A minibinder against a bacterial VOC family protein

The target, a bacterial VOC family protein or one domain of it: MSLGTRRDDAVARRFEMNGHVSWFEVLGSDADRLVAFYAELFGWKLVRMPDMEYHTTAPDWTGVPGGVGKAPEGPGWTTFYVNVDDVEAAIARATAQGGKVMMPKTDLPGGTTIAVVADPEGHPIGLAHSAK

The starting binder, 82 residues long: SNYSGIFRLVRVRFADGSIAYIFISVDRDGNTITIYIVIKDKDGNVTKYEIEKTLKPDQKYVEVKLKHGENEIIIRLFRRRQ

Backbone model:
Amino acid sequence: MSLGTRRDDAVARRFEMNGHVSWFEVLGSDADRLVAFYAELFGWKLVRMPDMEYHTTAPDWTGVPGGVGKAPEGPGWTTFYVNVDDVEAAIARATAQGGKVMMPKTDLPGGTTIAVVADPEGHPIGLAHSAK
Amino acid sequence: SNYSGIFRLVRVRFADGSIAYIFISVDRDGNTITIYIVIKDKDGNVTKYEIEKTLKPDQKYVEVKLKHGENEIIIRLFRRRQ
């Protein structure tokens, strides 16, 4: 398996992205049922991650990549991640406008930083930054 | 609010050919964070880790450090003080 076949899965590292959606996410109680639903409806080809109830868009995917999986608890949700230049600044701007932090700023290996905020009506919105 | 789930898949490739798949879930009942790490080495062996952390009000961040062979994964979860 080469790194080239995984470039779409590393879309969170899109440089210069400011305000662009980079990842979609659909979580529910029955991941296999959801995967079958989207395969039948849209022809989505999803790849199951090792030992996880989480499936991602396949390497030949075009457009915004994403995942479909099982929420560990509760009904789950549909959301997306937006690439930003500075996750900390985006959180500050979100909270100043009535948003709330749902998942705090989290630094991950490979220079990726993520967070999740709730908008003023409680919708989860992901934030991501990858080093330029 | 009853939202919880896996927020993001991140792939990390190590120099020895190992790949880590990192998934983070946040429980709705008080900032409990579960980190799922699945490591597949170049020979196809799979090792799973499940790490649970709670962010306390007075902590600036919580660090999860995982060593797997010669590889090290560091994840820092930051709490804003306000």

The site spans strands and loops of the target. Binder Phe7 and Arg8 lie against a hydrophobic surface that includes target Trp23, Tyr81, Met103 and Val116. Binder Leu9, Tyr21 and Phe23 cover the region from target Met49 to Tyr54, while the binder's sixth strand pairs with the backbone of target Lys105 and Asp107. All structures and binding effects here are computed, not measured.

The first design puts asparagine in place of Tyr3, and predicted binding is reduced. This loop tyrosine rests on target Trp77 and Met102, which a small amide probably covers poorly. The model cannot place the variant reliably.

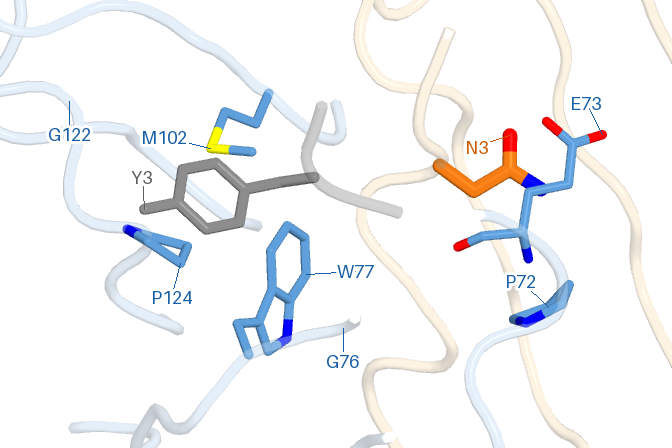
Asparagine in place of Tyr3, overlaid on the earlier pose near target Trp77 and Met102, with the old side chain gray, the new orange and target residues blue. These views use one predicted model apiece and draw its polar contacts as dashes; only those that persist from model to model count as bonds in the text.

With histidine in place of Tyr3, phenylalanine in place of Val26 and valine in place of Lys48, computed binding goes down. The original residues meet target Trp77, Met102, Met103 and Asp51. The new contacts are uncertain, and no single replacement can be blamed.

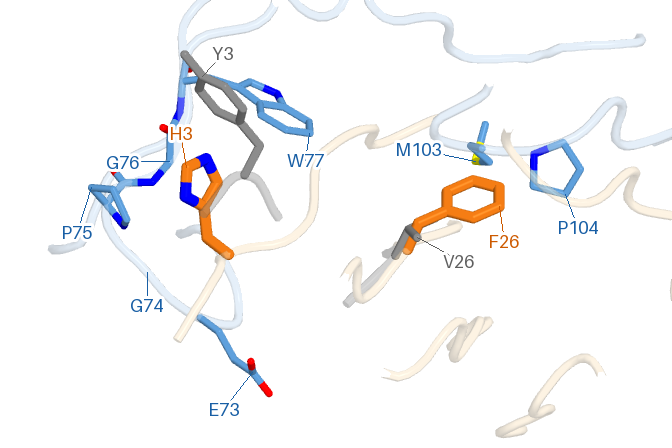
Binder His3 and Phe26, overlaid near target Trp77 and Met103.

Tryptophan in place of Phe7, phenylalanine in place of Leu9 and glutamate in place of Val38 make binding less likely, by the model. No dependable pose emerges. Larger rings may crowd target Val116 and Tyr54, or the charge may sit badly against target Pro50 and Met52, where the valine lies.

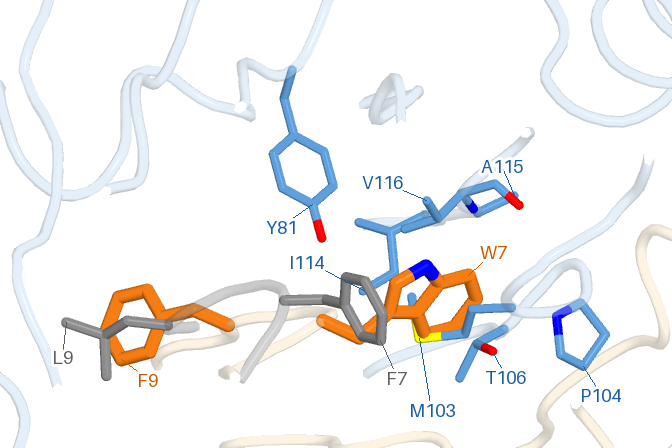
Binder Trp7 and Phe9, overlaid with target Tyr81, Met103 and Val116.

Proline in place of Ser4, tyrosine in place of Phe23 and alanine in place of Phe78 reduce predicted binding. The geometry is unresolved, but proline lacks the hydroxyl that bonds to the backbone of target Glu73, and alanine lacks the ring that covers target Lys105 and Asp107. Tyrosine adds polarity near target Met52.

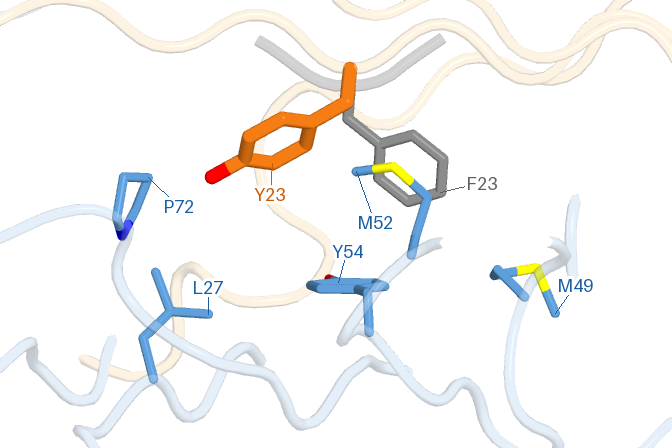
Tyrosine in place of Phe23, overlaid near target Met49, Met52 and Tyr54.

Given glutamate in place of Asp27, isoleucine in place of Leu55 and lysine in place of Arg76, computed binding falls. Glutamate retains a negative charge near target Glu73, Leu55 only grazes target Pro104, and Arg76 bonds to target Asp107 through its backbone. These contacts do not explain the loss, and the new pose is uncertain.

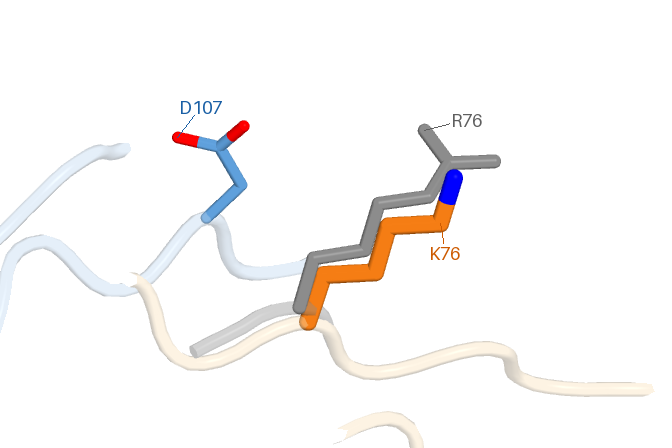
Lysine in place of Arg76, overlaid beside target Asp107.

Alanine in place of Ile6 leaves predicted binding essentially unchanged. Both residues touch target Pro72, so the extra bulk seems dispensable in this loop, although several other contacts shift. The starting binder remains the best design so far.

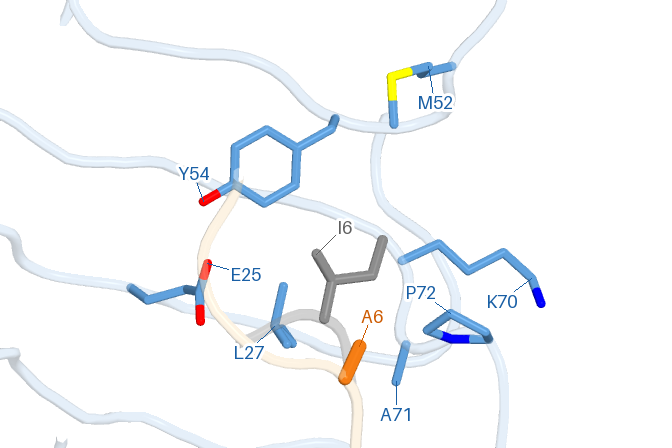
Alanine in place of Ile6, beside target Pro72.

A design with lysine in place of Arg11, glutamine in place of Arg76 and tryptophan in place of Phe78 is less likely to bind, by the model. Arg11 has little contact and Arg76 uses its backbone, so an oversized ring against target Lys105 and Asp107 is one possible cause. There is no trustworthy pose to check this against.

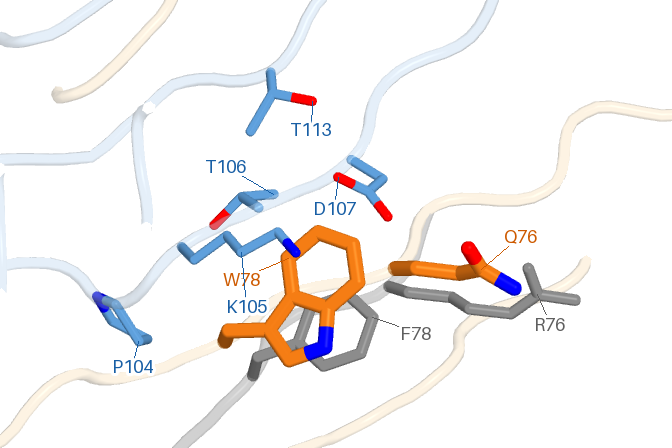
Binder Gln76 and Trp78, overlaid near target Lys105 and Asp107.

Methionine in place of Leu77 greatly improves predicted binding and is carried forward. From the sixth strand, leucine touches target Thr106, whereas methionine reaches target Pro104 as well. Its longer, flexible side chain probably follows this surface better, although a few contacts elsewhere lapse. The backbone of binder Arg8 also gains a hydrogen bond to target Glu25, but that bond appears in the Ala6 design without an overall benefit.

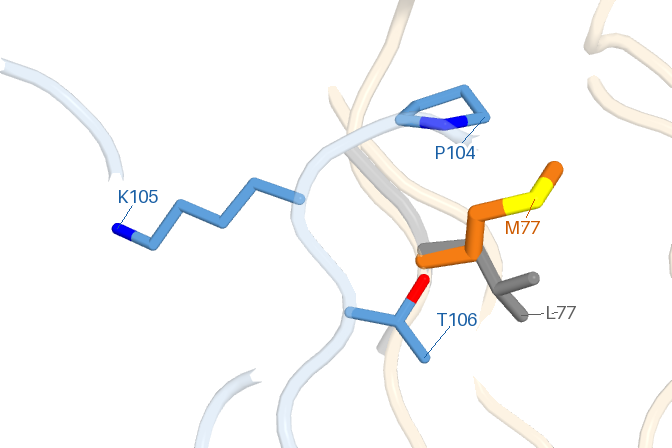
Methionine in place of Leu77, beside target Pro104 and Thr106.

With arginine in place of Met77, computed binding drops sharply. Arginine is also long and flexible, so the contact with target Pro104 and Thr106 appears to need nonpolar character as well as reach. The model finds no convincing arrangement for this variant.

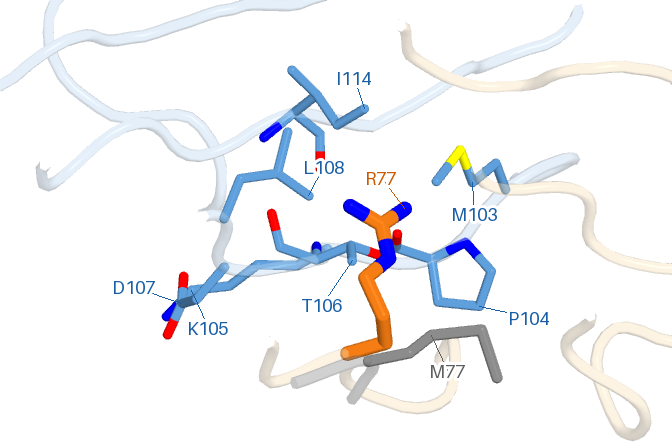
Arginine in place of Met77, overlaid near target Pro104 and Thr106.

Asparagine in place of Arg8 greatly reduces predicted binding. Arginine lies against target Trp23 and Tyr81, and aromatic rings generally suit its long chain and flat, cationic tip. Asparagine is probably too short to substitute, though its position is uncertain.

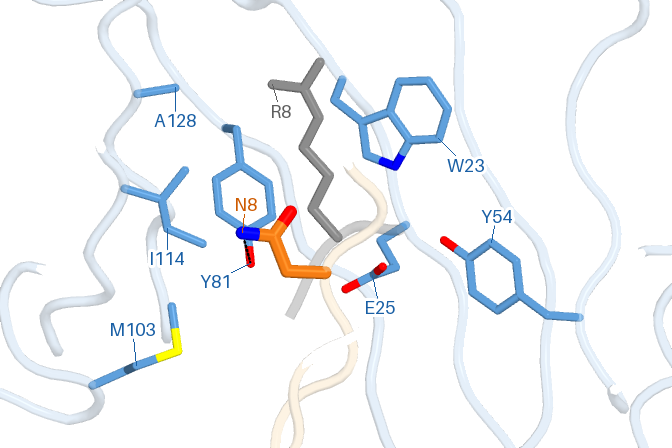
Asparagine in place of Arg8, near target Trp23, Glu25 and Tyr81.

Leucine in place of Arg8, glutamate in place of Arg13 and leucine in place of Met77 send computed binding far down. Arg13 has no lasting target contact, so losing the arginine against the aromatic rings and undoing the methionine are the likelier causes. No reliable structure is available.

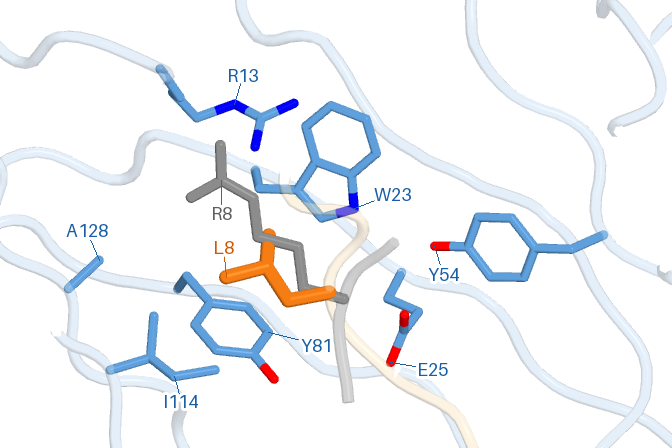
Leucine in place of Arg8, near target Trp23 and Tyr81.

With arginine in place of Phe23, predicted binding is improved, giving a new best design so far. This second-strand residue keeps the ring's contacts with target Met52 and Tyr54 and adds a hydrogen bond to the backbone of target Glu53. That combination plausibly explains the gain. Elsewhere, binder Ser4 meets target Pro72, and binder Met77 loses target Thr106.

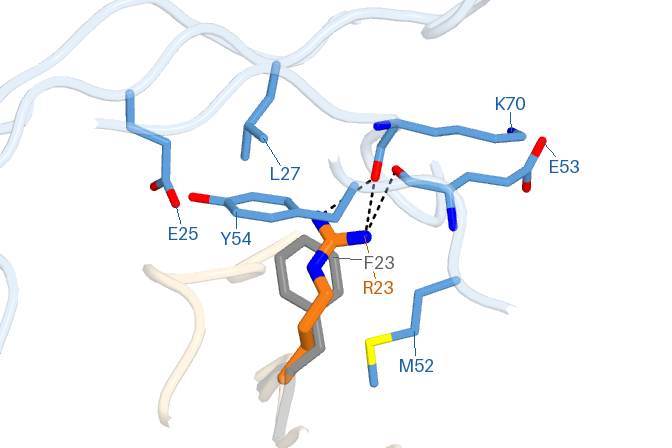
Arginine in place of Phe23, beside target Met52, Glu53 and Tyr54.

Glutamate in place of Val12 leaves computed binding about level and is not kept. Either side chain reaches target Pro109 from the first strand. Binder Tyr3, Ile6 and Phe7 lose some packing, at no evident net cost.

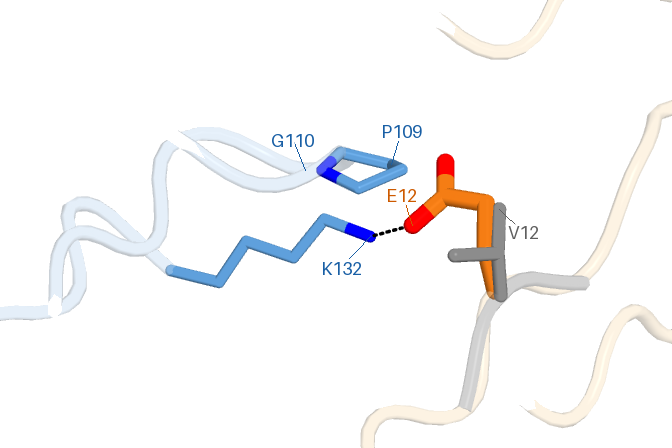
Glutamate in place of Val12, near target Pro109 and Gly110.

Lysine in place of Val12 makes binding far less likely, by the model. It still touches target Pro109, but binder Ile24 and Ile75 lose target Leu108 and Pro109, respectively. New contacts, including a salt bridge from binder Arg80 to target Glu88, evidently do not compensate. Since glutamate is tolerated, the trouble may be lysine's positive charge or length.

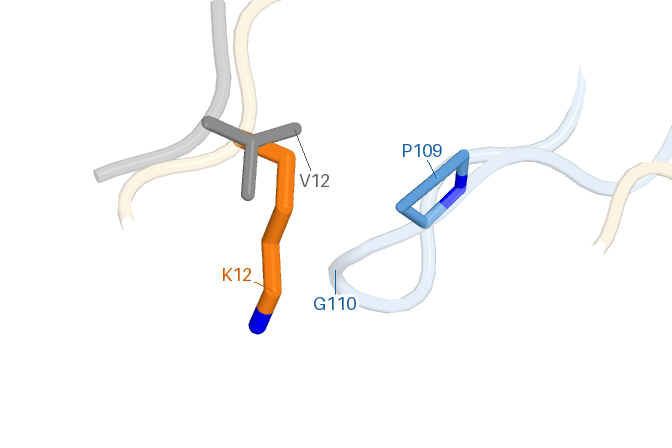
Lysine in place of Val12, near target Pro109 and Gly110.

With threonine in place of Ile24, threonine in place of Val46 and phenylalanine in place of Ile74, computed binding goes up, and all three are kept. Thr46 forms a hydrogen bond to target Asp51, which valine only brushes. Thr24 gives up most of the contact with target Met103 and Leu108, and position 74 remains peripheral. Binder Val26 gains target Pro104, and Met77 regains target Thr106. The new bond may help, but its share cannot be separated.

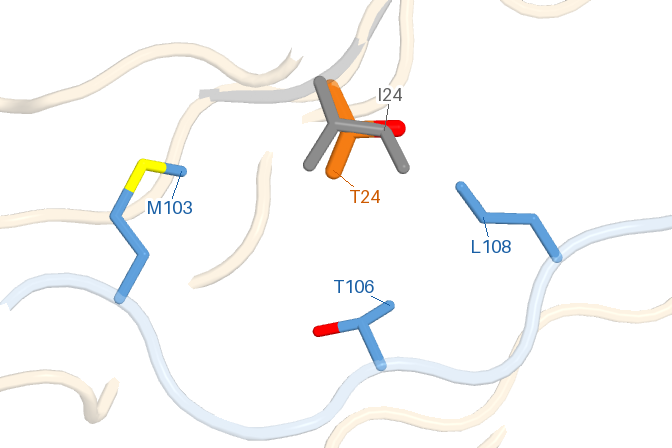
Threonine in place of Ile24, near target Met103, Thr106 and Leu108.

Glutamine in place of Arg23, leucine in place of Lys40 and methionine in place of Ile73 reduce predicted binding. In the best design so far, Arg23 lies on target Met52 and Tyr54 and now bonds to the backbone of target Lys70. Glutamine holds none of these contacts. That loss probably outweighs the closer fit of Met73 to target Pro109 and a salt bridge from binder Lys48 to target Asp51. Leu40 keeps contact with target Pro50, though binder Val38 loses it.

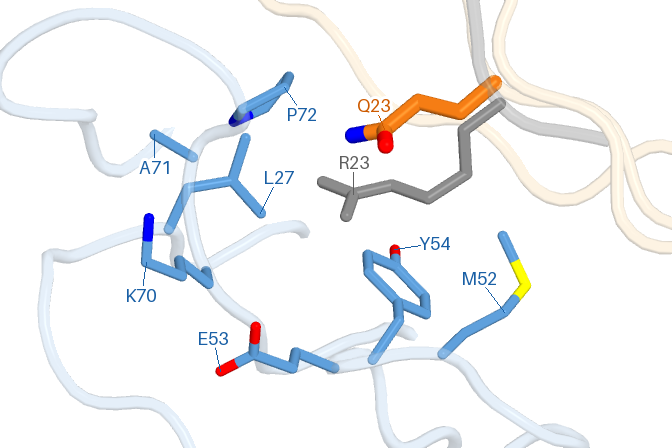
Glutamine in place of Arg23, near target Met52, Tyr54 and Lys70.

The best design overall carries Arg23, Thr24, Thr46, Phe74 and Met77, and its predicted binding is far better than at the start: SNYSGIFRLVRVRFADGSIAYIRTSVDRDGNTITIYIVIKDKDGNTTKYEIEKTLKPDQKYVEVKLKHGENEIFIRMFRRRQ

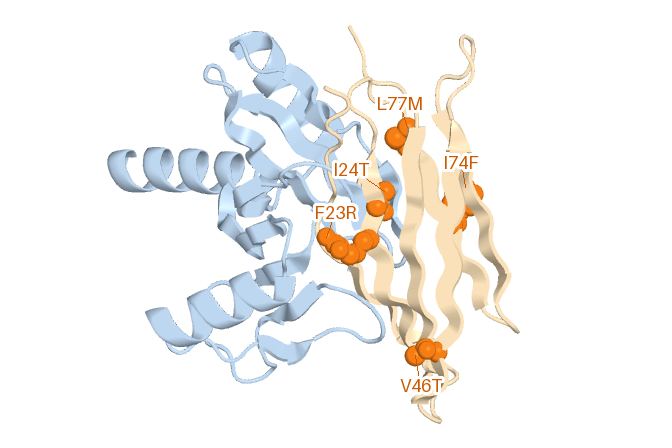
The final complex, with the target pale blue, the binder pale orange and the changed side chains as orange spheres.

Against this target, the predictions favor broad nonpolar packing supported by backbone hydrogen bonds. Binder positions 76 and 78 pair with target Asp107 and Lys105, and between them position 77 does best with flexible, nonpolar methionine over target Pro104 and Thr106. Arginine is favored at binder position 8, against target Trp23 and Tyr81, and at binder position 23, where it covers target Met52 and Tyr54 while reaching the target backbone. Binder Phe7, Leu9 and Phe78 supply further packing, and Thr46 a polar partner for target Asp51, though these are tested only in combinations. The predictions argue against shorter side chains at binder positions 8 and 23, arginine at 77, lysine at 12 and, at least in the starting design, asparagine at 3.